Side-chain edits in a minibinder designed against a Mycetocola reblochoni protein

Target sequence: MSRDPARRDRRDEGGVGGVPAVERLGIGTGAPGTHRASLIVGSSHDVPAIASVIRGLPDTAHGRVFVEAVSPVQIRTLPAHPGLTVTWLLRGVDGGRPALRKGQRLLFAMNAWLAEWLIEGEPAPFVWAGAGDCPLIDPFLAELTRRLDQMR

Starting binder sequence: PPGPEQRVRVPLPGTDEEVEITVTPGDEASENRLQYRLNDLVEEHNPETAQGRAKLRAIIETLKAAGFLSPETDAQLDRMLAALDALAAQ

The two are predicted to dock like this:
């Protein structure tokens, strides 16, 4: 598929040195709300962006943050938020088990969370997803976007 | 204010390889890029092995010894070293 020539104007942002846009998705209707559950997901590369998202949420927001990493060496502190639970999902430290593909733990966690919180007839959750380094998640995010758009 | 750009070359123990790391001290974006680079190196060198831990330790300790990183980044490097130690003790 064709590439947008404007991709060359990616900012010299400090994090990724010419990597495509890291923030993929601020899915959800309206601003992050006091009346919606929130799902914030990314890889260890998304920590600064995730921190910014957390700081922008109202104190009454509630939900889950999932960050996928390969190793505890990558775990970093995120801002505290009274309504959010942060879960680090590790791929490569399960005692001799093969390393999982990038995004595989995120995909499982997102599916489980959305089974509880994405309910027909109810207000859509707020979803923010980075994980630009996890192409495994791309089809899931595309389908999720369609579902959220149909809910409005 | 940010300082001048620094280039750090780290020979990796047990190999002929070297890692070069570039950072502009005091520039938040550049120090975030450093942390992204370190995350990639963790995936590349597999900290579940003694050799991988030694390579990662050499990189992190060289960056700390250079002494130009913000206190926040330096504290994160300390956390990474503690995690390497915990993995070695398993």
């Amino acid at each position: 598929m064709s590439r947008d020539p404007a991709r060359r104007d990616r900012r010299d942002e400090g994090g990724v040195g010419g990597v495509p846009a890291v923030e993929r998705l601020g899915i959800g209707t309206g601003a992050p709300g006091t009346h919606r559950a929130s799902l914030i997901v990314g890889s260890s590369h998304d920590v600064p962006a995730i921190a910014s998202v957390i700081r922008g949420l109202p104190d009454t927001a509630h939900g889950r943050v999932f960050v996928e990493a390969v190793s505890p060496v990558q775990i970093r502190t995120l801002p505290a938020h009274p309504g959010l639970t942060v879960t680090w999902l590790l791929r490569g430290v399960d005692g001799g088990r093969p390393a999982l593909r990038k995004g595989q733990r995120l995909l499982f966690a997102m599916n489980a969370w959305l089974a509880e919180w994405l309910i027909e007839g109810e207000p859509a959750p707020f979803v923010w997803a980075g994980a630009g380094d996890c192409p495994l998640i791309d089809p899931f995010l595309a389908e999720l976007t369609r579902r959220l758009d149909q809910m409005r | 204010p940010p300082g001048p750009e620094q280039r750090v070359r780290v020979p990796l123990p047990g190999t002929d390889e070297e890692v070069e790391i570039t950072v502009t001290p005091g520039d938040e974006a550049s120090e975030n890029r450093l942390q992204y680079r370190l995350n990639d190196l963790v995936e590349e060198h597999n900290p579940e092995t003694a050799q991988g831990r030694a390579k990662l330790r050499a990189i992190i300790e060289t960056l700390k010894a250079a002494g130009f990183l913000s206190p926040e980044t330096d504290a994160q490097l300390d956390r990474m070293l503690a995690a390497l130690d915990a993995l070695a003790a398993q």

The target was a siderophore-interacting protein C-terminal domain-containing protein from Mycetocola reblochoni, and the binder was a 90-residue minibinder. The site comprised the target's helical residues S44, H45, P48 and P72 to Q74, together with loop residues including V70, S71, I75 to T77, R91, G96, R97 and K102. All structures and all changes in binding described here were computational predictions, and none was checked by measurement.

In the starting model, binder helix 1 placed N32 against target P48, Q35 against R76, and Y36 and D40 against H45. Further along that helix, N39 met target S44, H45 and Q74, V42 lay on V73 and Q74, and E43 reached V70, R91 and K102. In the following binder loop, P47 touched target V73 and E48 touched V93. Binder helix 3 set Q76 against target R76, and M80, A83 and L84 against V73. Each round made one edit to the template, meaning the best design up to that point, and was judged against it.

1. With V42E, in binder helix 1, predicted binding was far weaker. The valine had rested against target V73 and Q74, whereas the glutamate variant could not be placed on the target with confidence. A charged group was probably costly to bury beside the nonpolar V73. The starting design remained the template.

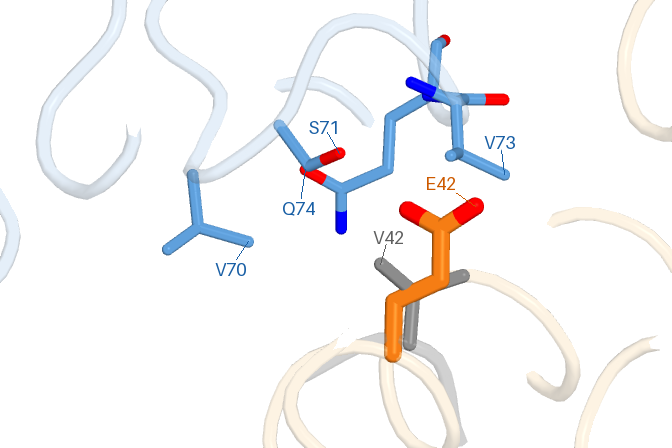
V42E is laid onto the earlier design's pose, with the old side chain in gray, the new one in orange and target V70, S71, V73 and Q74 in blue. Throughout, dashed lines are the polar contacts of just the one model drawn; only those that persist from model to model count as bonds in the text.

2. The loop edit E48A scored above the template. The glutamate had leaned on target V93, while the alanine only grazed V93 and G95. The binder shifted, so that its Q76 gained a hydrogen bond to the backbone of target I75 and its N39 stopped packing against Q74. Removing a charge from beside a nonpolar residue may have let the binder settle more favorably. E48A was carried forward.

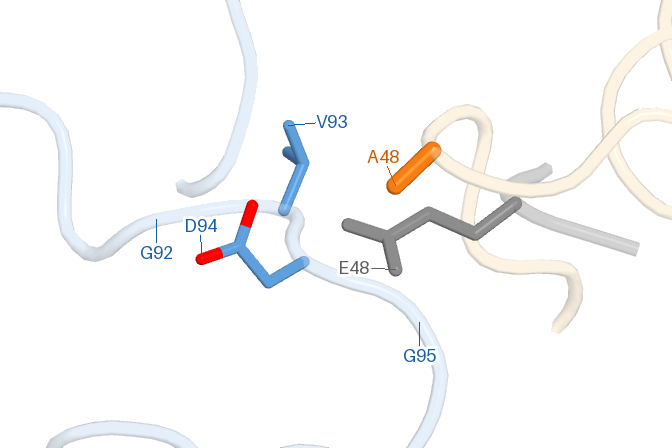
E48A is shown beside target G92, V93, D94 and G95.

3. Computed binding went up with Y36G, in helix 1. The tyrosine had lain against target H45, and the glycine instead hydrogen-bonded to that histidine through its backbone. Glycine usually destabilizes a helix, so the gain suggested that clearing the bulky ring and giving H45 access to the main chain outweighed that cost. The template now carried E48A+Y36G.

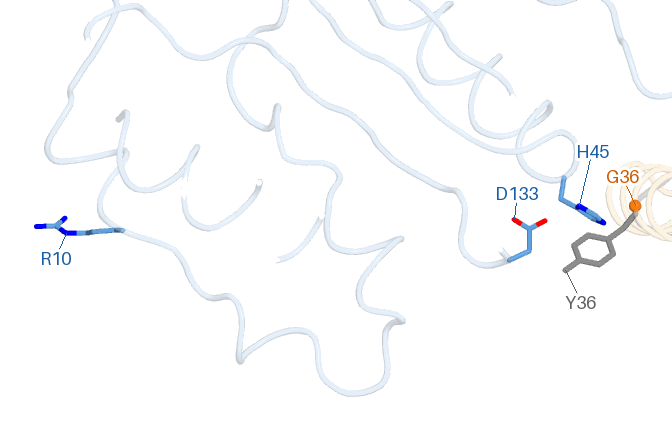
Y36G is shown with target R10, H45 and D133.

4. R79Q, in helix 3, scored below the template. The arginine had only brushed target T77, and the glutamine formed a hydrogen bond to it. Binder Q35 exchanged packing for a hydrogen bond with target R76, binder M80 came against that same arginine, and binder E43 paired with K102. However, binder Q76 lost its bond to the target I75 backbone, which may have outweighed these additions. The edit was dropped.

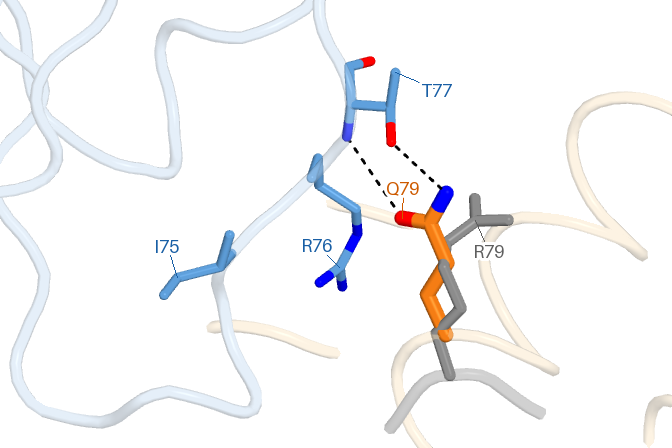
R79Q is shown near target I75, R76 and T77.

5. Computed binding went down sharply with V42Q. The glutamine kept the valine's contacts with target V73 and Q74, reached V70, and hydrogen-bonded to S71 and Q74. The binder moved, however: its D40 gained a salt bridge with target K102, but its G36 lost the bond to H45 and its N39 the bond to the S44 backbone. As with glutamate, a longer, polar side chain seemed a poor fit for this space, and valine was retained.

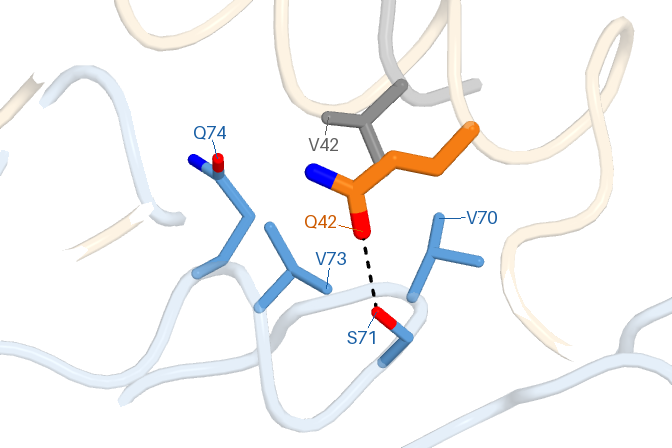
V42Q is shown among target V70, S71, V73 and Q74.

6. E43Y, in helix 1, scored far below the template and was discarded. The glutamate had lain across target V70 and formed a salt bridge with R91, whereas the tyrosine variant had no reliable bound arrangement. Either the missing charge or the bulk of the ring could have been responsible, and this round alone did not separate them.

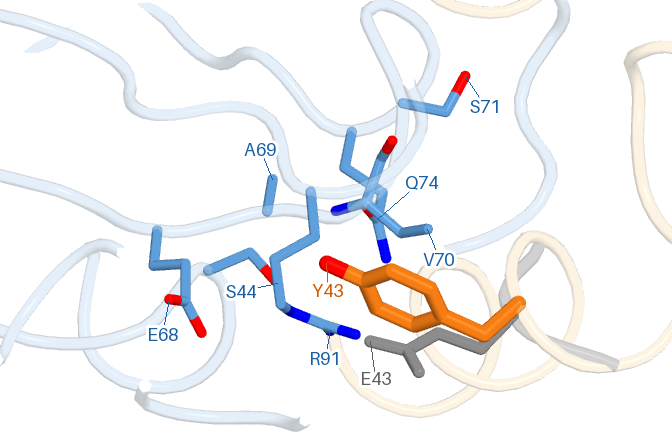
E43Y is laid onto the earlier design's pose, near target residues including V70, Q74 and R91.

7. Predicted binding was weaker after Q35E, also in helix 1. The glutamine had packed against target R76, and the glutamate formed a salt bridge with it. Binder N39 gained packing against target S44 and bonded to Q74 through its side chain in place of its backbone. These contacts did not readily explain the loss, although a surface salt bridge may fail to repay the cost of stripping water from its charges. The template kept Q35.

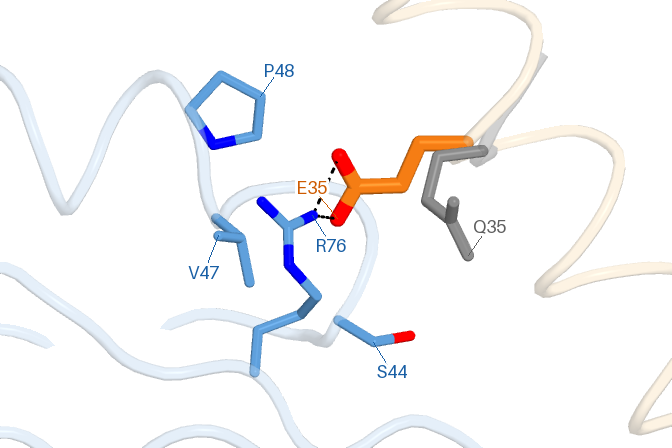
Q35E is shown with target S44, V47, P48 and R76.

8. The charge reversal E43K made predicted binding much weaker. Where glutamate had engaged target V70 and R91, lysine left the binder without a dependable position on the target. Repulsion from target R91 and nearby K102 was a plausible cause, and the edit was not kept.

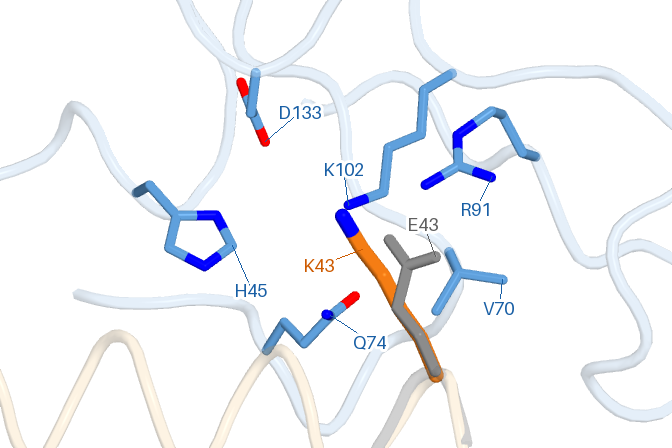
E43K is laid onto the earlier design's pose, near target residues including V70, R91 and K102.

9. With E43S, computed binding went down steeply, and the template stood. No trustworthy complex was modelled. Serine is small and neutral, and could probably neither cover target V70 nor replace the salt bridge to R91. Excess bulk therefore seemed insufficient to explain the losses at this position.

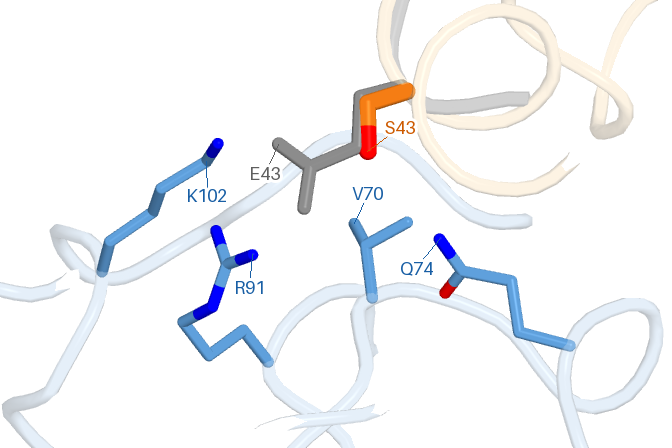
E43S is shown with target V70, Q74, R91 and K102.

10. N39A, in helix 1, scored far below the template and was set aside. The asparagine had hydrogen-bonded to the side chain and backbone of target S44, while its own backbone bonded to Q74. With alanine, the binder's placement became uncertain. A methyl group cannot form such side-chain bonds, which suggested that the polar link to S44 helped to anchor the helix.

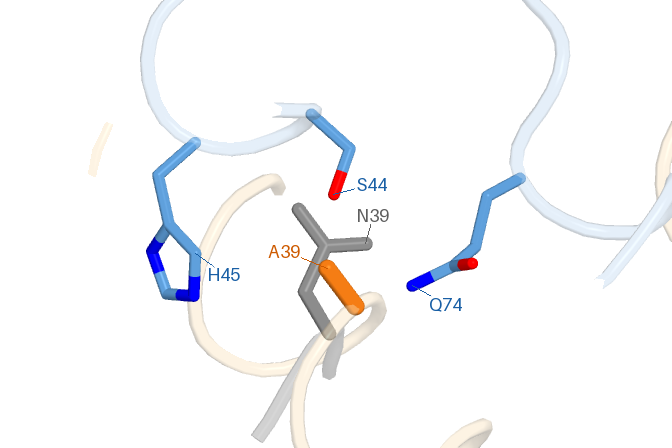
N39A is shown beside target S44, H45 and Q74.

11. Predicted binding was essentially unchanged by N39D. The aspartate kept a hydrogen bond to target S44, though not to its backbone, and packed against Q74 in place of the earlier backbone bond. Binder E43 also gained a salt bridge with target K102. Set beside the alanine result, this implied that a short polar group able to bond to S44 could suffice. The template kept its asparagine.

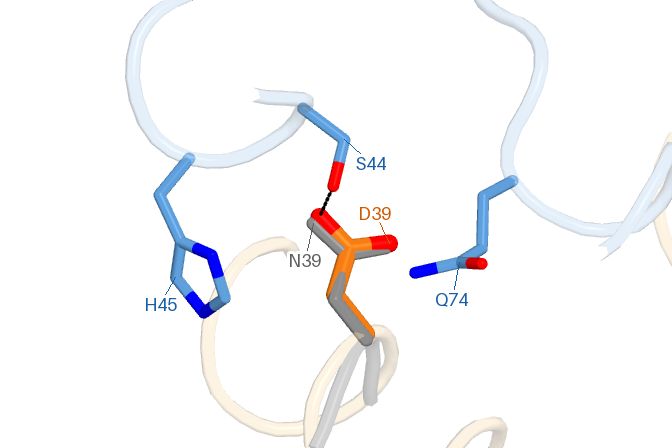
N39D is shown with target S44, H45 and Q74.

12. T15S, in a binder loop, scored about level with the template and was not adopted. Neither threonine nor serine made a lasting contact with the target, so the methyl group that distinguishes them presumably had little bearing on the interface.

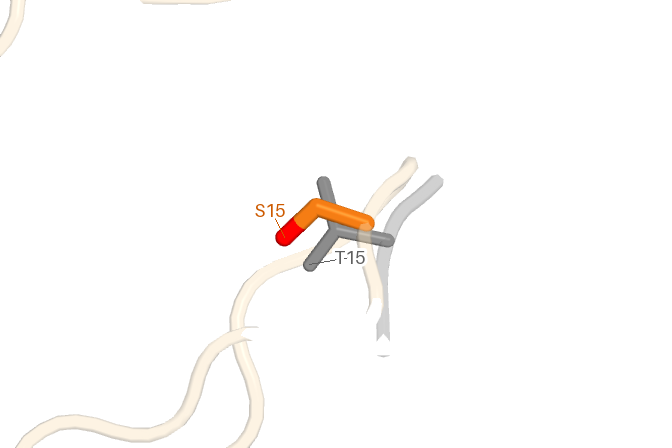
T15S is shown with no target residue close enough to be drawn.

13. Computed binding went down with Q76E, in helix 3. Binder Q76 had packed against target R76 and hydrogen-bonded to the I75 backbone, and the glutamate preserved only the packing. New contacts from binder N39 to target S44 and from binder N46 to target G96 did not make up the difference. An amide can donate a hydrogen bond to a backbone carbonyl whereas a carboxylate cannot, which may explain why glutamine was favored even beside an arginine. The edit was dropped.

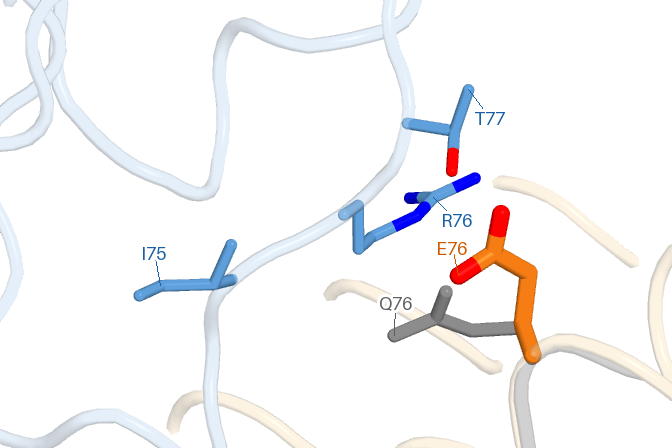
Q76E is shown with target I75, R76 and T77, with the old binder laid onto the new pose.

14. L87Y, further along helix 3, gave far weaker predicted binding. The leucine had scarcely reached target S71 and V73, whereas the tyrosine pressed against S71, P72 and V73, and binder E43 gained packing against target K102. The contacts did not account for so large a loss, although the ring may have crowded this edge of the site. Leucine stayed in the template.

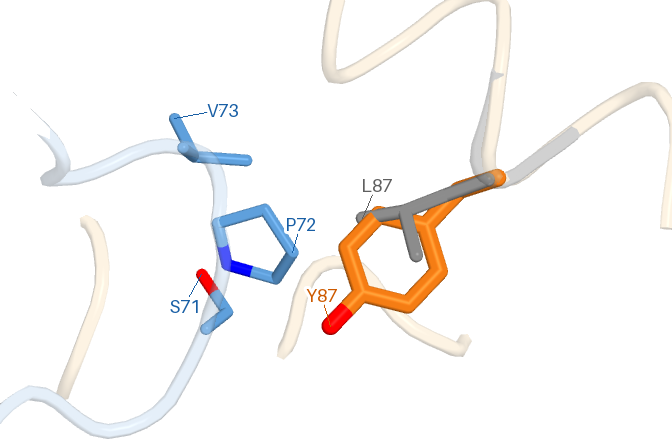
L87Y is shown with target S71, P72 and V73, with the old binder laid onto the new pose.

15. E43N scored far below the template and was rejected. The glutamate's contacts with target V70 and R91 gave way to a model with no convincing placement. Asparagine is polar but shorter and uncharged. Together with tyrosine, lysine and serine, it pointed to a need for negative charge within reach of R91.

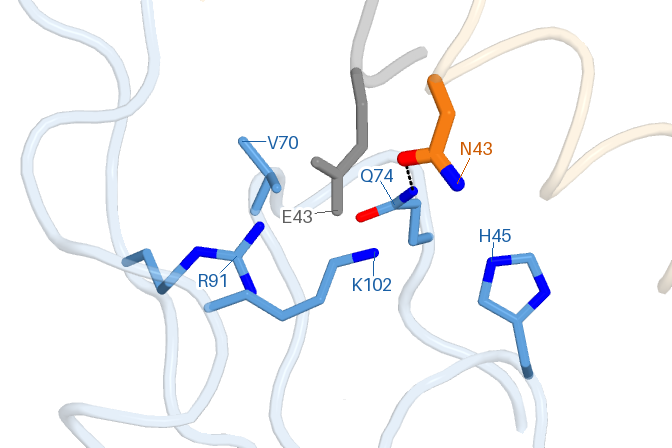
E43N is shown among target H45, V70, Q74, R91 and K102.

16. Predicted binding was much weaker with Q76Y, and the template was unchanged. The glutamine had fitted against target R76 while bonding to the I75 backbone, but the tyrosine variant could not be positioned reliably. Although its hydroxyl can donate a hydrogen bond, the rigid ring probably could not present it where the amide had been.

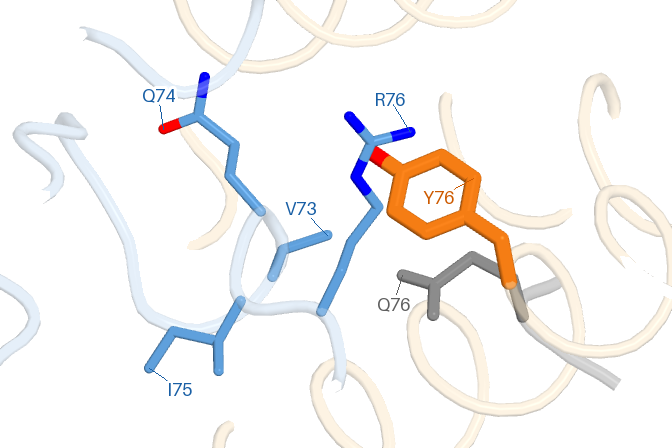
Q76Y is shown beside target V73, Q74, I75 and R76.

17. Q76F sent computed binding down by a wide margin and was not kept. The bound arrangement was again uncertain, and phenylalanine offered no side-chain donor for the target I75 backbone. Both aromatic residues had cost more than glutamate, suggesting that bulk beside target R76 added to the penalty of losing that bond.

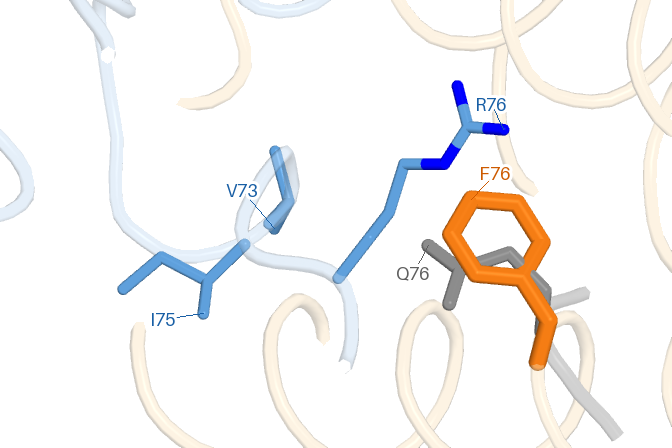
Q76F is shown with target V73, I75 and R76.

18. The loop edit P47S left computed binding about where it was. The proline had rested on target V73, and the serine instead hydrogen-bonded to S71. Binder N39 also gained packing against target S44, and binder L87 against P72. The new contacts appeared roughly to balance the lost one, and the template kept its proline.

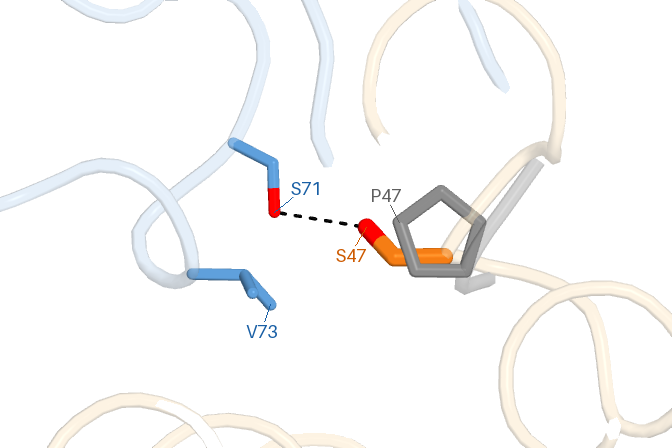
P47S is shown near target S71 and V73.

The best design was the template established in round 3, carrying E48A+Y36G. Its predicted binding was far stronger than that of the starting design, and its interface was modelled with confidence.

Final binder sequence: PPGPEQRVRVPLPGTDEEVEITVTPGDEASENRLQGRLNDLVEEHNPATAQGRAKLRAIIETLKAAGFLSPETDAQLDRMLAALDALAAQ

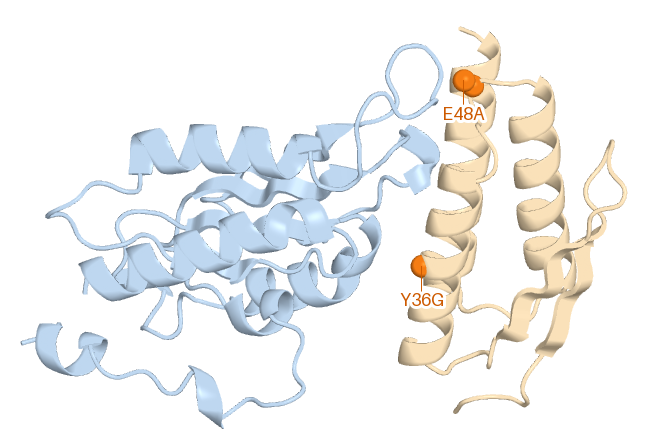
The whole final complex is shown with the target in pale blue, the binder in pale orange and the edits E48A+Y36G as orange spheres.

The predictions favored an interface carried by binder positions 39, 42, 43 and 76. Position 39 called for a short polar side chain, asparagine or aspartate, bonded to target S44. Position 42 suited a compact, nonpolar valine against target V73 and Q74, and position 43 a glutamate lying across V70 to reach R91. At position 76, glutamine was preferred, probably because it could bond to the target I75 backbone while fitting beside R76. Binder M80, A83 and L84 supplied further nonpolar cover for target V73, although no edit tested them. Small residues were favored at binder positions 36 and 48, with glycine facing target H45 and alanine near V93, while position 47 tolerated proline or serine.

The models argued against removing the negative charge at binder position 43, trimming 39 to alanine, placing longer polar residues at 42, or introducing aromatic rings at 76 or 87. Smaller but clear penalties attended glutamine at 79 and glutamate at 35 or 76, even though the latter positions faced the positive target R76. Added contacts alone were a poor guide, as several variants gained them and still scored below the template. Predicted binding was strongest when the anchoring residues were preserved and the side chains at 36 and 48 were cut back.